The starting design was a 67-residue helical minibinder set against a dienelactone hydrolase domain-containing protein from Gammaproteobacteria. All structures and outcomes here were computed, and no affinity was measured.

Target sequence: MHYLLVADIFGRTKALENIAAELTTITTTSVTTVDIIDPYQAQMLDFNNEADAYAYFTTEVGLAAYTEQLLQRLLMQTTPVTLIGFSVGAAAVWQLSSHKQLTKVVAATCFYGSQIRYHLDIQPAFPLQLIFPAQEPHFSVSELIRQLAGRANVSIQQVKYLHGFMNRHSDNYDAASCRSFIKELSNE

Starting binder: MRFPNMSREEFIEYFDEVYELLQEWARSNDDGEFDADEVKEYIAEKLGLSSEDVDLLYEEFVEFKDF

A model of the two together, with the target as the first chain:
């Protein structure tokens, strides 16, 4: 099993590296390896808060450029890979999920990808799980879920946590839920 | 791009207040229906901002909260 973590706007952080380490397993029956892609060329920028990360990302990178970076990385993939995207990374995964040239992507999990609501014309070519928060302050999560329901390859789970609950650097981080999802992902 | 009445840094300083006002509005509108025009009018009234400034502020805030 091989995972590619697609970082949020905080990029590569110690917290994300710890998630990758916890997903990495070597057993008598299986080997799980984990890589990370981020918007900042693997530089750890150590943002102090979400507003600083947002200002930097939107000024220096942007979703279109980040999605293109992900596309180029996946076009070079030679073995089966499962994607795990967070926030903007989830949106990038979603946007690429209809690309027929990405034959090595076998599944994805997309955490709180709010910008998915702007790309409802996408039909994923592989199994993709969407995990949405209890609520968002700027749009109806329940309406978005209704618009996505019944779509082939798409499964949806709404959780009781808020946007960023998997990210230690988010104001909404929930350590217990983060550990629970890491365990669930590692058992897949 | 620069807004005519406010810099980007000024918009970002409003984000916490916008978030609090959205939470107040959501508690008053618990039916799950979301109307951006009503929300913007609420924010404009509470912050004492023009509708033009609130339109731009809300657009920046929405982009921010998508991340």
């Amino acid at each position: 099993m091989h995972y590619l973590l697609v970082a949020d706007i905080f990029g590569r952080t110690k917290a994300l590296e710890n998630i990758a380490a916890e997903l990495t397993t070597i057993t008598t029956t299986s080997v799980t390896t984990v890589d990370i892609i981020d918007p900042y060329q693997a530089q750890m920028l150590d943002f102090n808060n979400e507003a600083d990360a947002y200002a930097y990302f939107t000024t220096e990178v942007g979703l279109a450029a980040y999605t293109e970076q992900l596309l180029q990385r996946l076009l070079m993939q030679t073995t089966p890979v499962t994607l795990i995207g967070f926030s903007v990374g989830a949106a990038a995964v979603w946007q690429l999920s209809s690309h027929k040239q990405l034959t090595k992507v076998v599944a994805a999990t997309c955490f709180y990808g709010s910008q998915i609501r702007y790309h409802l014309d996408i039909q994923p070519a592989f199994p993709l799980q969407l995990i949405f928060p209890a609520q968002e302050p700027h749009f109806s999560v329940s309406e978005l879920i209704r618009q996505l329901a019944g779509r082939a390859n798409v499964s949806i789970q709404q959780v009781k946590y808020l946007h960023g609950f998997m990210n230690r650097h988010s104001d909404n981080y929930d350590a217990a839920s983060c550990r629970s999802f890491i365990k669930e992902l590692s058992n897949e | 791009m620069r807004f005519p009445n406010m810099s980007r840094e000024e918009f970002i300083e409003y984000f916490d207040e916008v978030y609090e006002l959205l939470q107040e509005w959501a508690r008053s509108n618990d039916d799950g229906e979301f109307d951006a025009d009503e929300v913007k009018e609420y924010i404009a009234e509470k912050l004492g901002l023009s509708s033009e400034d609130v339109d731009l502020l809300y657009e920046e805030f929405v982009e921010f909260k998508d991340f």

The binder's third helix and tail made most of the contacts. Its Glu60, Glu63 and Phe64 gathered around target Tyr54, Asp66 formed a salt bridge with target Arg117, and the terminal Phe67 nestled among target Ile9, Tyr54, Phe57, Thr58 and Val88. Binder Tyr19, Leu22, Phe34, Val62 and Lys65 met the target loop carrying Pro137 and His138. Each step was compared with the reference, the best design up to that point.

## Step 1: Positions 26, 34 and 64

Ala26Arg/Phe34Tyr/Phe64Tyr was predicted to be helpful and became the reference. In helix 1, Ala26 had made no lasting contact, whereas arginine hydrogen-bonded to the backbone of target Glu136 and Pro137. Loop residue 34 exchanged packing against target His138 for a hydrogen bond to its backbone. Tyr64 kept the phenylalanine's contacts with target Glu50, Ala51 and Tyr54. Exposed loop backbone offers partners for hydrogen-bond donors, which may explain the gain, although no mutation was tested alone.

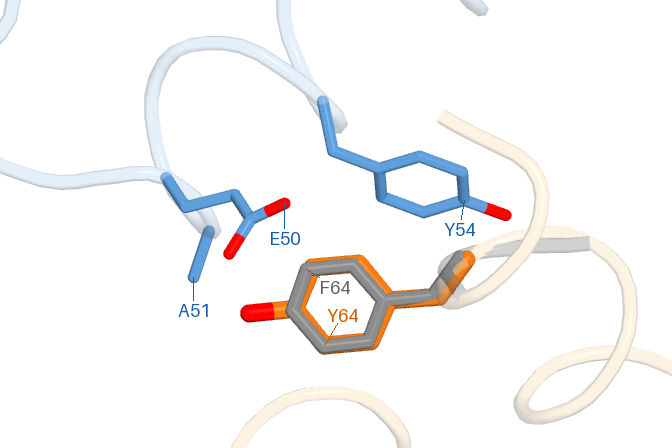
Phe64Tyr beside target Glu50, Ala51 and Tyr54, with the old side chain gray, the new one orange and target residues blue. Throughout, dashed lines are the polar contacts of just the one model drawn; the text follows the consensus of the predictions, so the two can differ.

## Step 2: Positions 8, 26 and 63

Arg8Leu/Arg26Leu/Glu63Asp was predicted to be harmless but no improvement, so the reference stood. In helix 1, Leu8 replaced a hydrogen bond to target Thr58 with packing against Tyr54 and Ala55. Leu26 gave up the backbone hydrogen bonds, and the shorter Asp63 only grazed target Tyr54. New packing by binder Tyr34 and Phe61 along the Pro137 loop may have offset these losses.

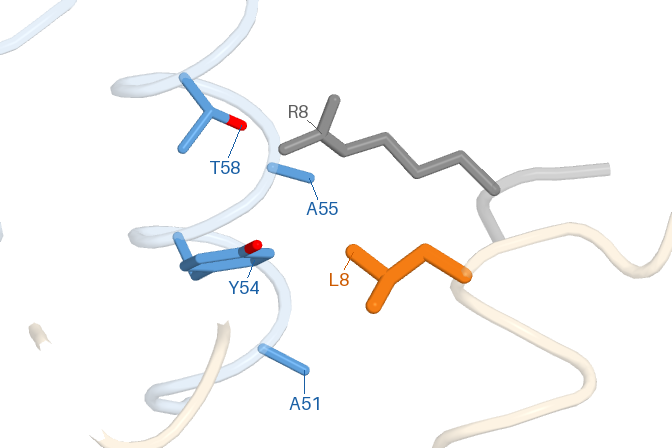
Arg8Leu with target Ala51, Tyr54, Ala55 and Thr58.

## Step 3: Positions 15, 65 and 67

Phe15Arg/Lys65Arg/Phe67Leu gave a poorer predicted binder and was dropped. The binder shifted: Arg15 reached target Leu162 and Asn172, while residue 65 left target Pro137 and His138 for salt bridges with Glu50 and Asp171. Leu67 lost the phenylalanine's contacts with target Ile9, Thr58 and His163. The new salt bridges apparently did not make up for the disturbed fit.

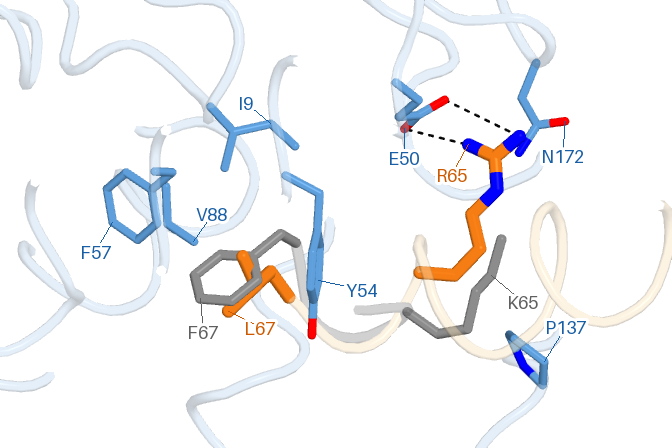
Phe67Leu and Lys65Arg with target residues including Ile9, Glu50, Tyr54, Phe57 and Pro137.

## Step 4: Position 8

Arg8Glu on its own was expected to hurt and was not kept. The hydrogen bond to target Thr58 disappeared, and glutamate found no stable partner. Since leucine had been tolerated in step 2, losing that bond was probably not the whole cause. A negative charge may suit this target helix poorly, as it already carries Glu50 and Asp52.

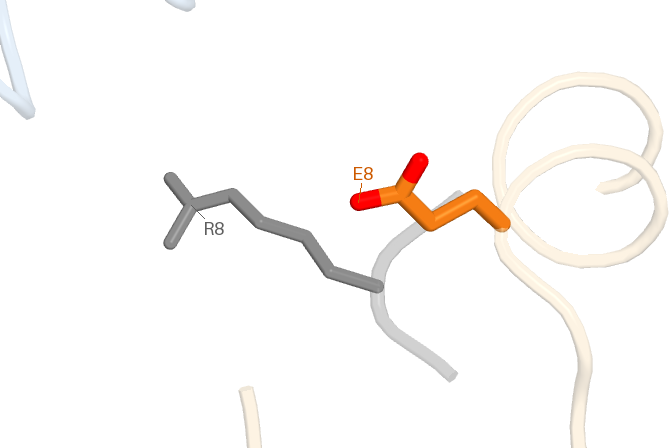
Arg8Glu, with the old binder laid onto the new pose and no target residue near enough to draw.

## Step 5: Positions 8, 26 and 34

Arg8Lys/Arg26Lys/Tyr34Asp left predicted binding about level, and the reference stayed. Lys8 rested against target Ala55 instead of bonding to Thr58, and Lys26 kept one of arginine's backbone partners, target Pro137. Asp34 lost tyrosine's bond to target His138 and made no lasting contact, so that bond seemed dispensable in this setting.

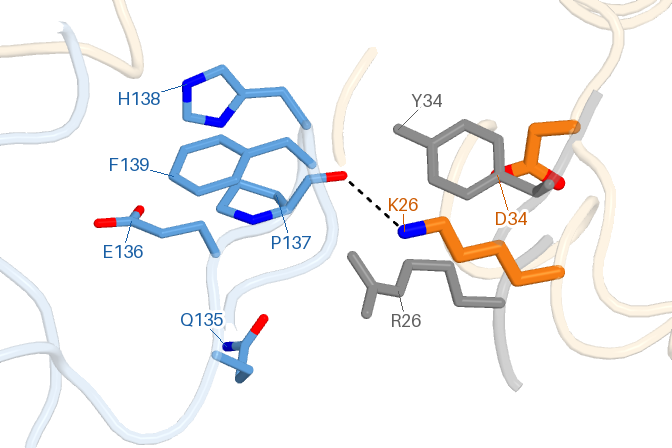
Arg26Lys and Tyr34Asp along the target loop from Gln135 to Phe139.

## Step 6: Positions 22, 34 and 63

Leu22Asp/Tyr34Phe/Glu63Phe was predicted to be very harmful and was discarded. No reliable binding arrangement emerged, so the new contacts were unknown. Leu22 had touched target Pro137, a nonpolar ring that offers nothing to a carboxylate, while Glu63 had lain against target Tyr54. Either replacement could have been costly. Phe34, already present in the starting design, was a less likely cause.

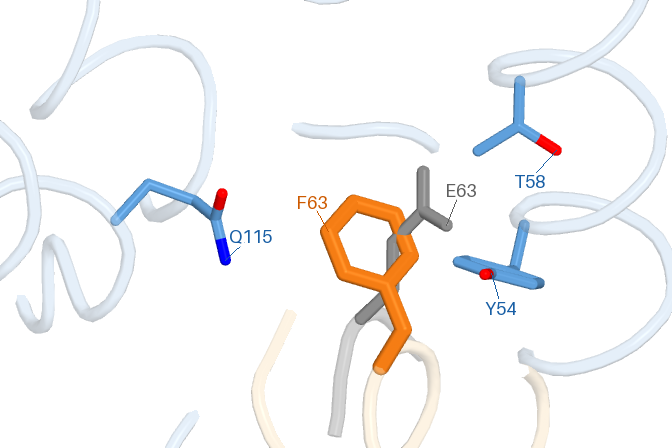
Glu63Phe near target Tyr54, Thr58 and Gln115.

## Step 7: Positions 12, 22 and 67

Ile12Val/Leu22Val/Phe67Asn made a better predicted binder and took over as the reference. In helix 1, Val12 settled against target Ala51 and Tyr54, where isoleucine had made only glancing contact, and Val22 stayed on target Pro137. Asn67 touched fewer residues than phenylalanine but retained target Tyr54, Phe57, Val88 and the backbone bond to Ser87. Binder Tyr34 also spread across target Pro137, His138 and Phe139. The smaller side chains may together have allowed a closer fit.

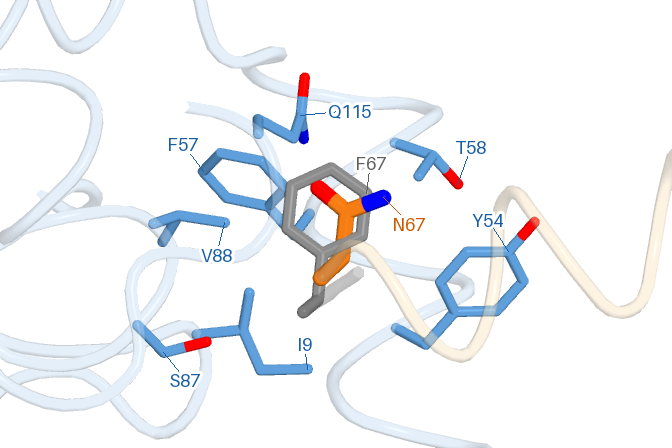
Phe67Asn among target residues including Ile9, Tyr54, Phe57, Ser87 and Val88.

## Step 8: Positions 34, 58 and 64

Tyr34Gln/Tyr58Arg/Tyr64Arg was expected to hurt badly, and the reference was retained. The variant could not be placed with confidence. Three aromatic rings had gone at once: Tyr34 had covered target Pro137 through Ser140, Tyr64 had met target Glu50, Ala51 and Tyr54, and Tyr58 had brushed target His138. Flexible polar side chains probably replaced those broad surfaces poorly.

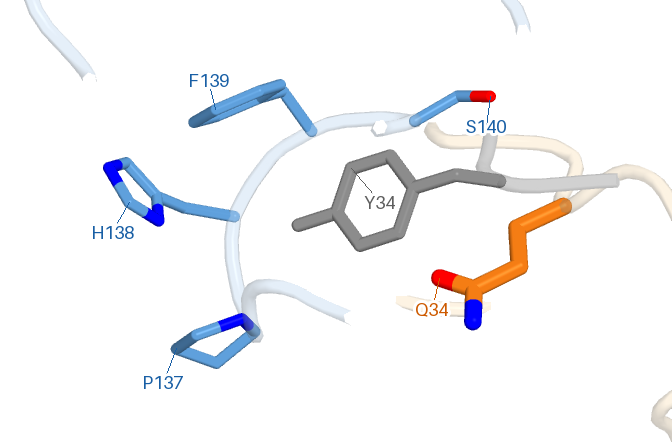
Tyr34Gln laid onto the earlier pose, beside target Pro137, His138, Phe139 and Ser140.

## Step 9: Positions 26, 58 and 66

Arg26Lys/Tyr58Lys/Asp66Glu was a far poorer predicted binder and was set aside. It yielded no dependable model of the complex. Asp66 had linked target Gln115, Arg117, Tyr118 and His138, and glutamate's extra methylene could have upset that network despite preserving the charge. Lys26 had been tolerated earlier, but losing binder Tyr58, perhaps a support for the fold, remained another possible cause.

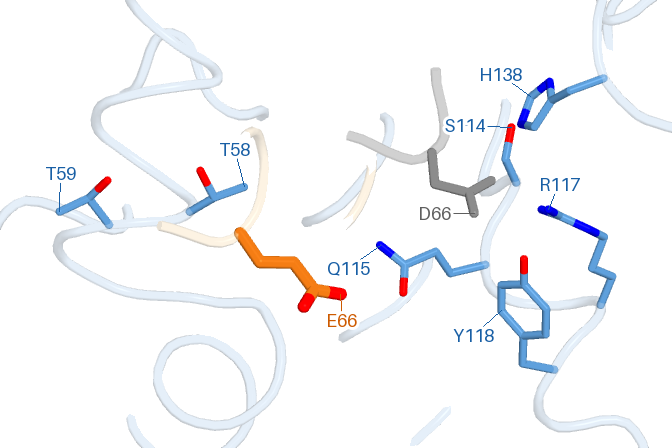
Asp66Glu laid onto the earlier pose, near target residues including Gln115, Arg117, Tyr118 and His138.

## Step 10: Positions 34, 61 and 63

Tyr34Asp/Phe61His/Glu63Ser was predicted to be strongly harmful and was rejected. Its placement was too uncertain to reveal contacts. The mutations removed Tyr34 and Phe61 from the target's Pro137 loop and shortened a side chain touching target Tyr54. Asp34 had been tolerated in step 5, so either the accompanying mutations mattered or the newer reference relied more on Tyr34.

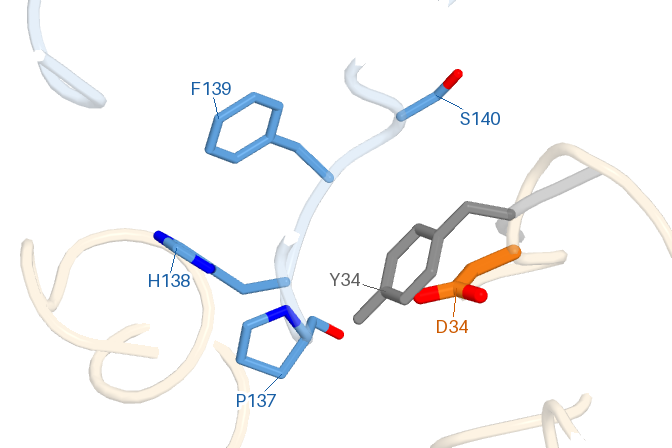
Tyr34Asp laid onto the earlier pose, facing the target loop from Pro137 to Ser140.

## Step 11: Positions 60, 63 and 64

Glu60Ile/Glu63Lys/Tyr64Asn was expected to hurt severely and went no further. No trustworthy arrangement was found. All three original helix 3 residues had bordered target Tyr54, although Glu60 did so only lightly. Removing the ring at 64 while reversing the charge at 63 plausibly dismantled this patch, but their shares could not be separated.

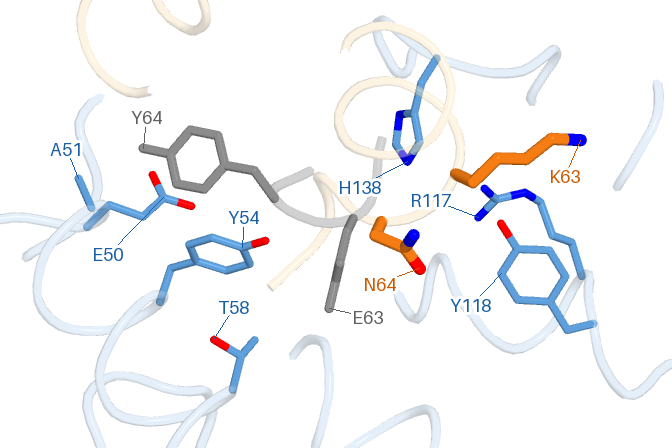
Tyr64Asn and Glu63Lys laid onto the earlier pose, with target residues including Glu50, Ala51, Tyr54 and Arg117.

## Step 12: Positions 15, 65 and 67

Phe15Gln/Lys65Glu/Asn67Gly produced a much poorer predicted binder and was abandoned. Its position on the target remained unresolved. Glycine left no side chain to meet target Tyr54, Phe57 and Val88, and Glu65 reversed the charge beside target Pro137 and His138. Phe15 had scarcely reached the target, so any cost there may have arisen within the binder's fold.

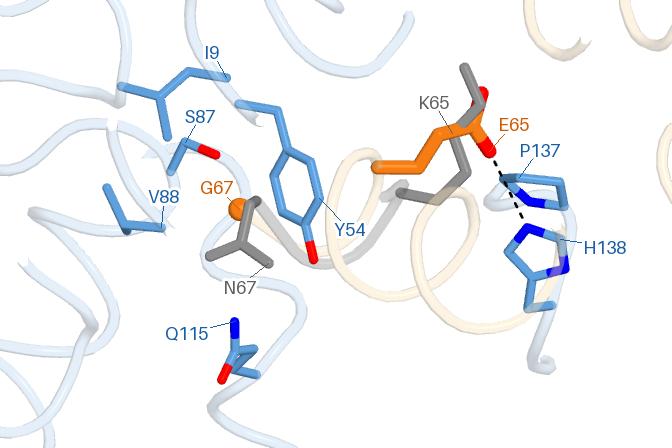
Asn67Gly and Lys65Glu with target residues including Tyr54, Ser87, Val88, Pro137 and His138.

## Step 13: Position 63

Glu63Asp alone was predicted to be harmless, without displacing the reference. Aspartate kept the packing against target Tyr54 and added a hydrogen bond to it, while binder Tyr34 lost contact with target Pro137 and Ser140. Either acidic side chain therefore appeared adequate here.

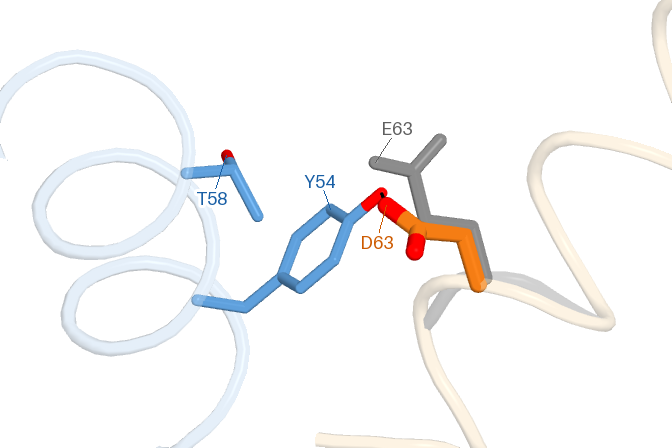
Glu63Asp beside target Tyr54 and Thr58.

## Step 14: Position 56

Leu56Glu was expected to help greatly and became the reference. Neither leucine nor glutamate at this helix 3 position made lasting contact with the target, so direct contacts did not explain the gain. Elsewhere, binder Met1 reached target Ala55, Arg8 moved from target Tyr54 to Ala51 and Asp52, and Tyr34 released target Pro137. The mutation may have acted indirectly, by changing how the binder's helices sat.

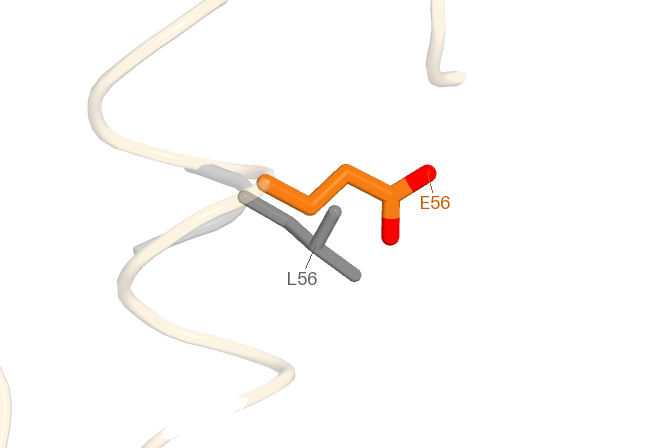
Leu56Glu, with no target residue close enough to be drawn.

## Step 15: Positions 8, 53 and 63

Arg8Leu/Asp53Glu/Glu63Asp was predicted to be very harmful and was not adopted. In this reference Arg8 formed a salt bridge with target Asp52, whereas leucine merely touched Ala55. Binder Met1 and Phe11 also lost contacts with that helix. Residue 53 stayed clear of the target, and Asp63 bonded to target Tyr54 as in step 13. The lost salt bridge was the likeliest cause, which would explain why Leu8 was tolerated in step 2, when arginine had no such partner.

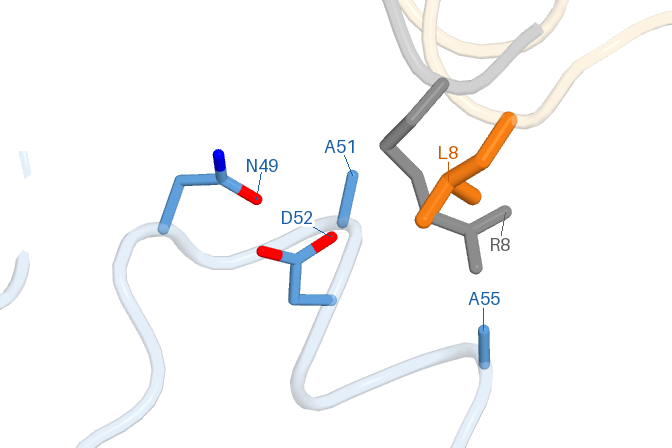
Arg8Leu near target Asn49, Ala51, Asp52 and Ala55.

## Step 16: Position 26

Arg26Phe alone gave a far poorer predicted binder, leaving the reference in place. No convincing complex was obtained. Arginine had lain along target Gln135 and donated hydrogen bonds to the backbone of Glu136 and Pro137, which a phenyl ring cannot do. Yet alanine and leucine had allowed a modelled complex in earlier backgrounds, so the ring's rigid bulk may also have mattered.

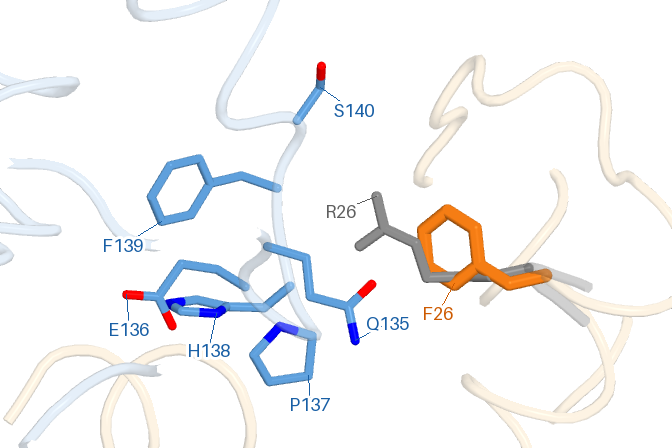
Arg26Phe beside the target loop from Gln135 to Ser140.

## The resulting design

The best design came from step 14 and carried Ile12Val/Leu22Val/Ala26Arg/Phe34Tyr/Leu56Glu/Phe64Tyr/Phe67Asn. It was a far better predicted binder than the start, with a confidently modelled interface.

Final binder: MRFPNMSREEFVEYFDEVYELVQEWRRSNDDGEYDADEVKEYIAEKLGLSSEDVDELYEEFVEYKDN

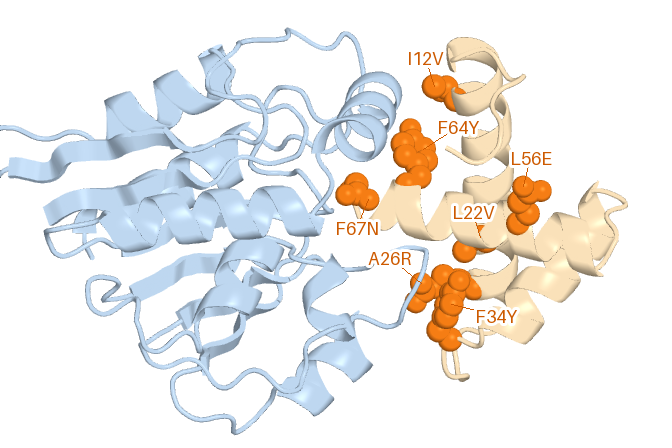
The final complex, with the target pale blue, the binder pale orange and side chains differing from the start as orange spheres.

## What this target wants

The predictions favored covering both the target's Tyr54 helix and its Pro137 loop. Against the helix, they favored an aromatic residue at binder position 64, an acid at 63, valine at 12 and an arginine at 8 able to reach target Asp52. Along the loop, they favored nonpolar packing from 22 and 61, tyrosine at 34, lysine at 65 and a long hydrogen-bond donor at 26. At the tail, the best design retained Asp66 in the polar network around target Arg117, with Asn67 against target Phe57 and Val88. Away from the interface, glutamate was strongly preferred to leucine at 56.

The clearest mutations to avoid, each predicted to hurt alone, were Arg8Glu and Arg26Phe. Combinations that stripped several aromatic rings, put an acid at 22, lengthened Asp66 or removed the side chain at 67 also fared badly, although the individual mutations were not isolated.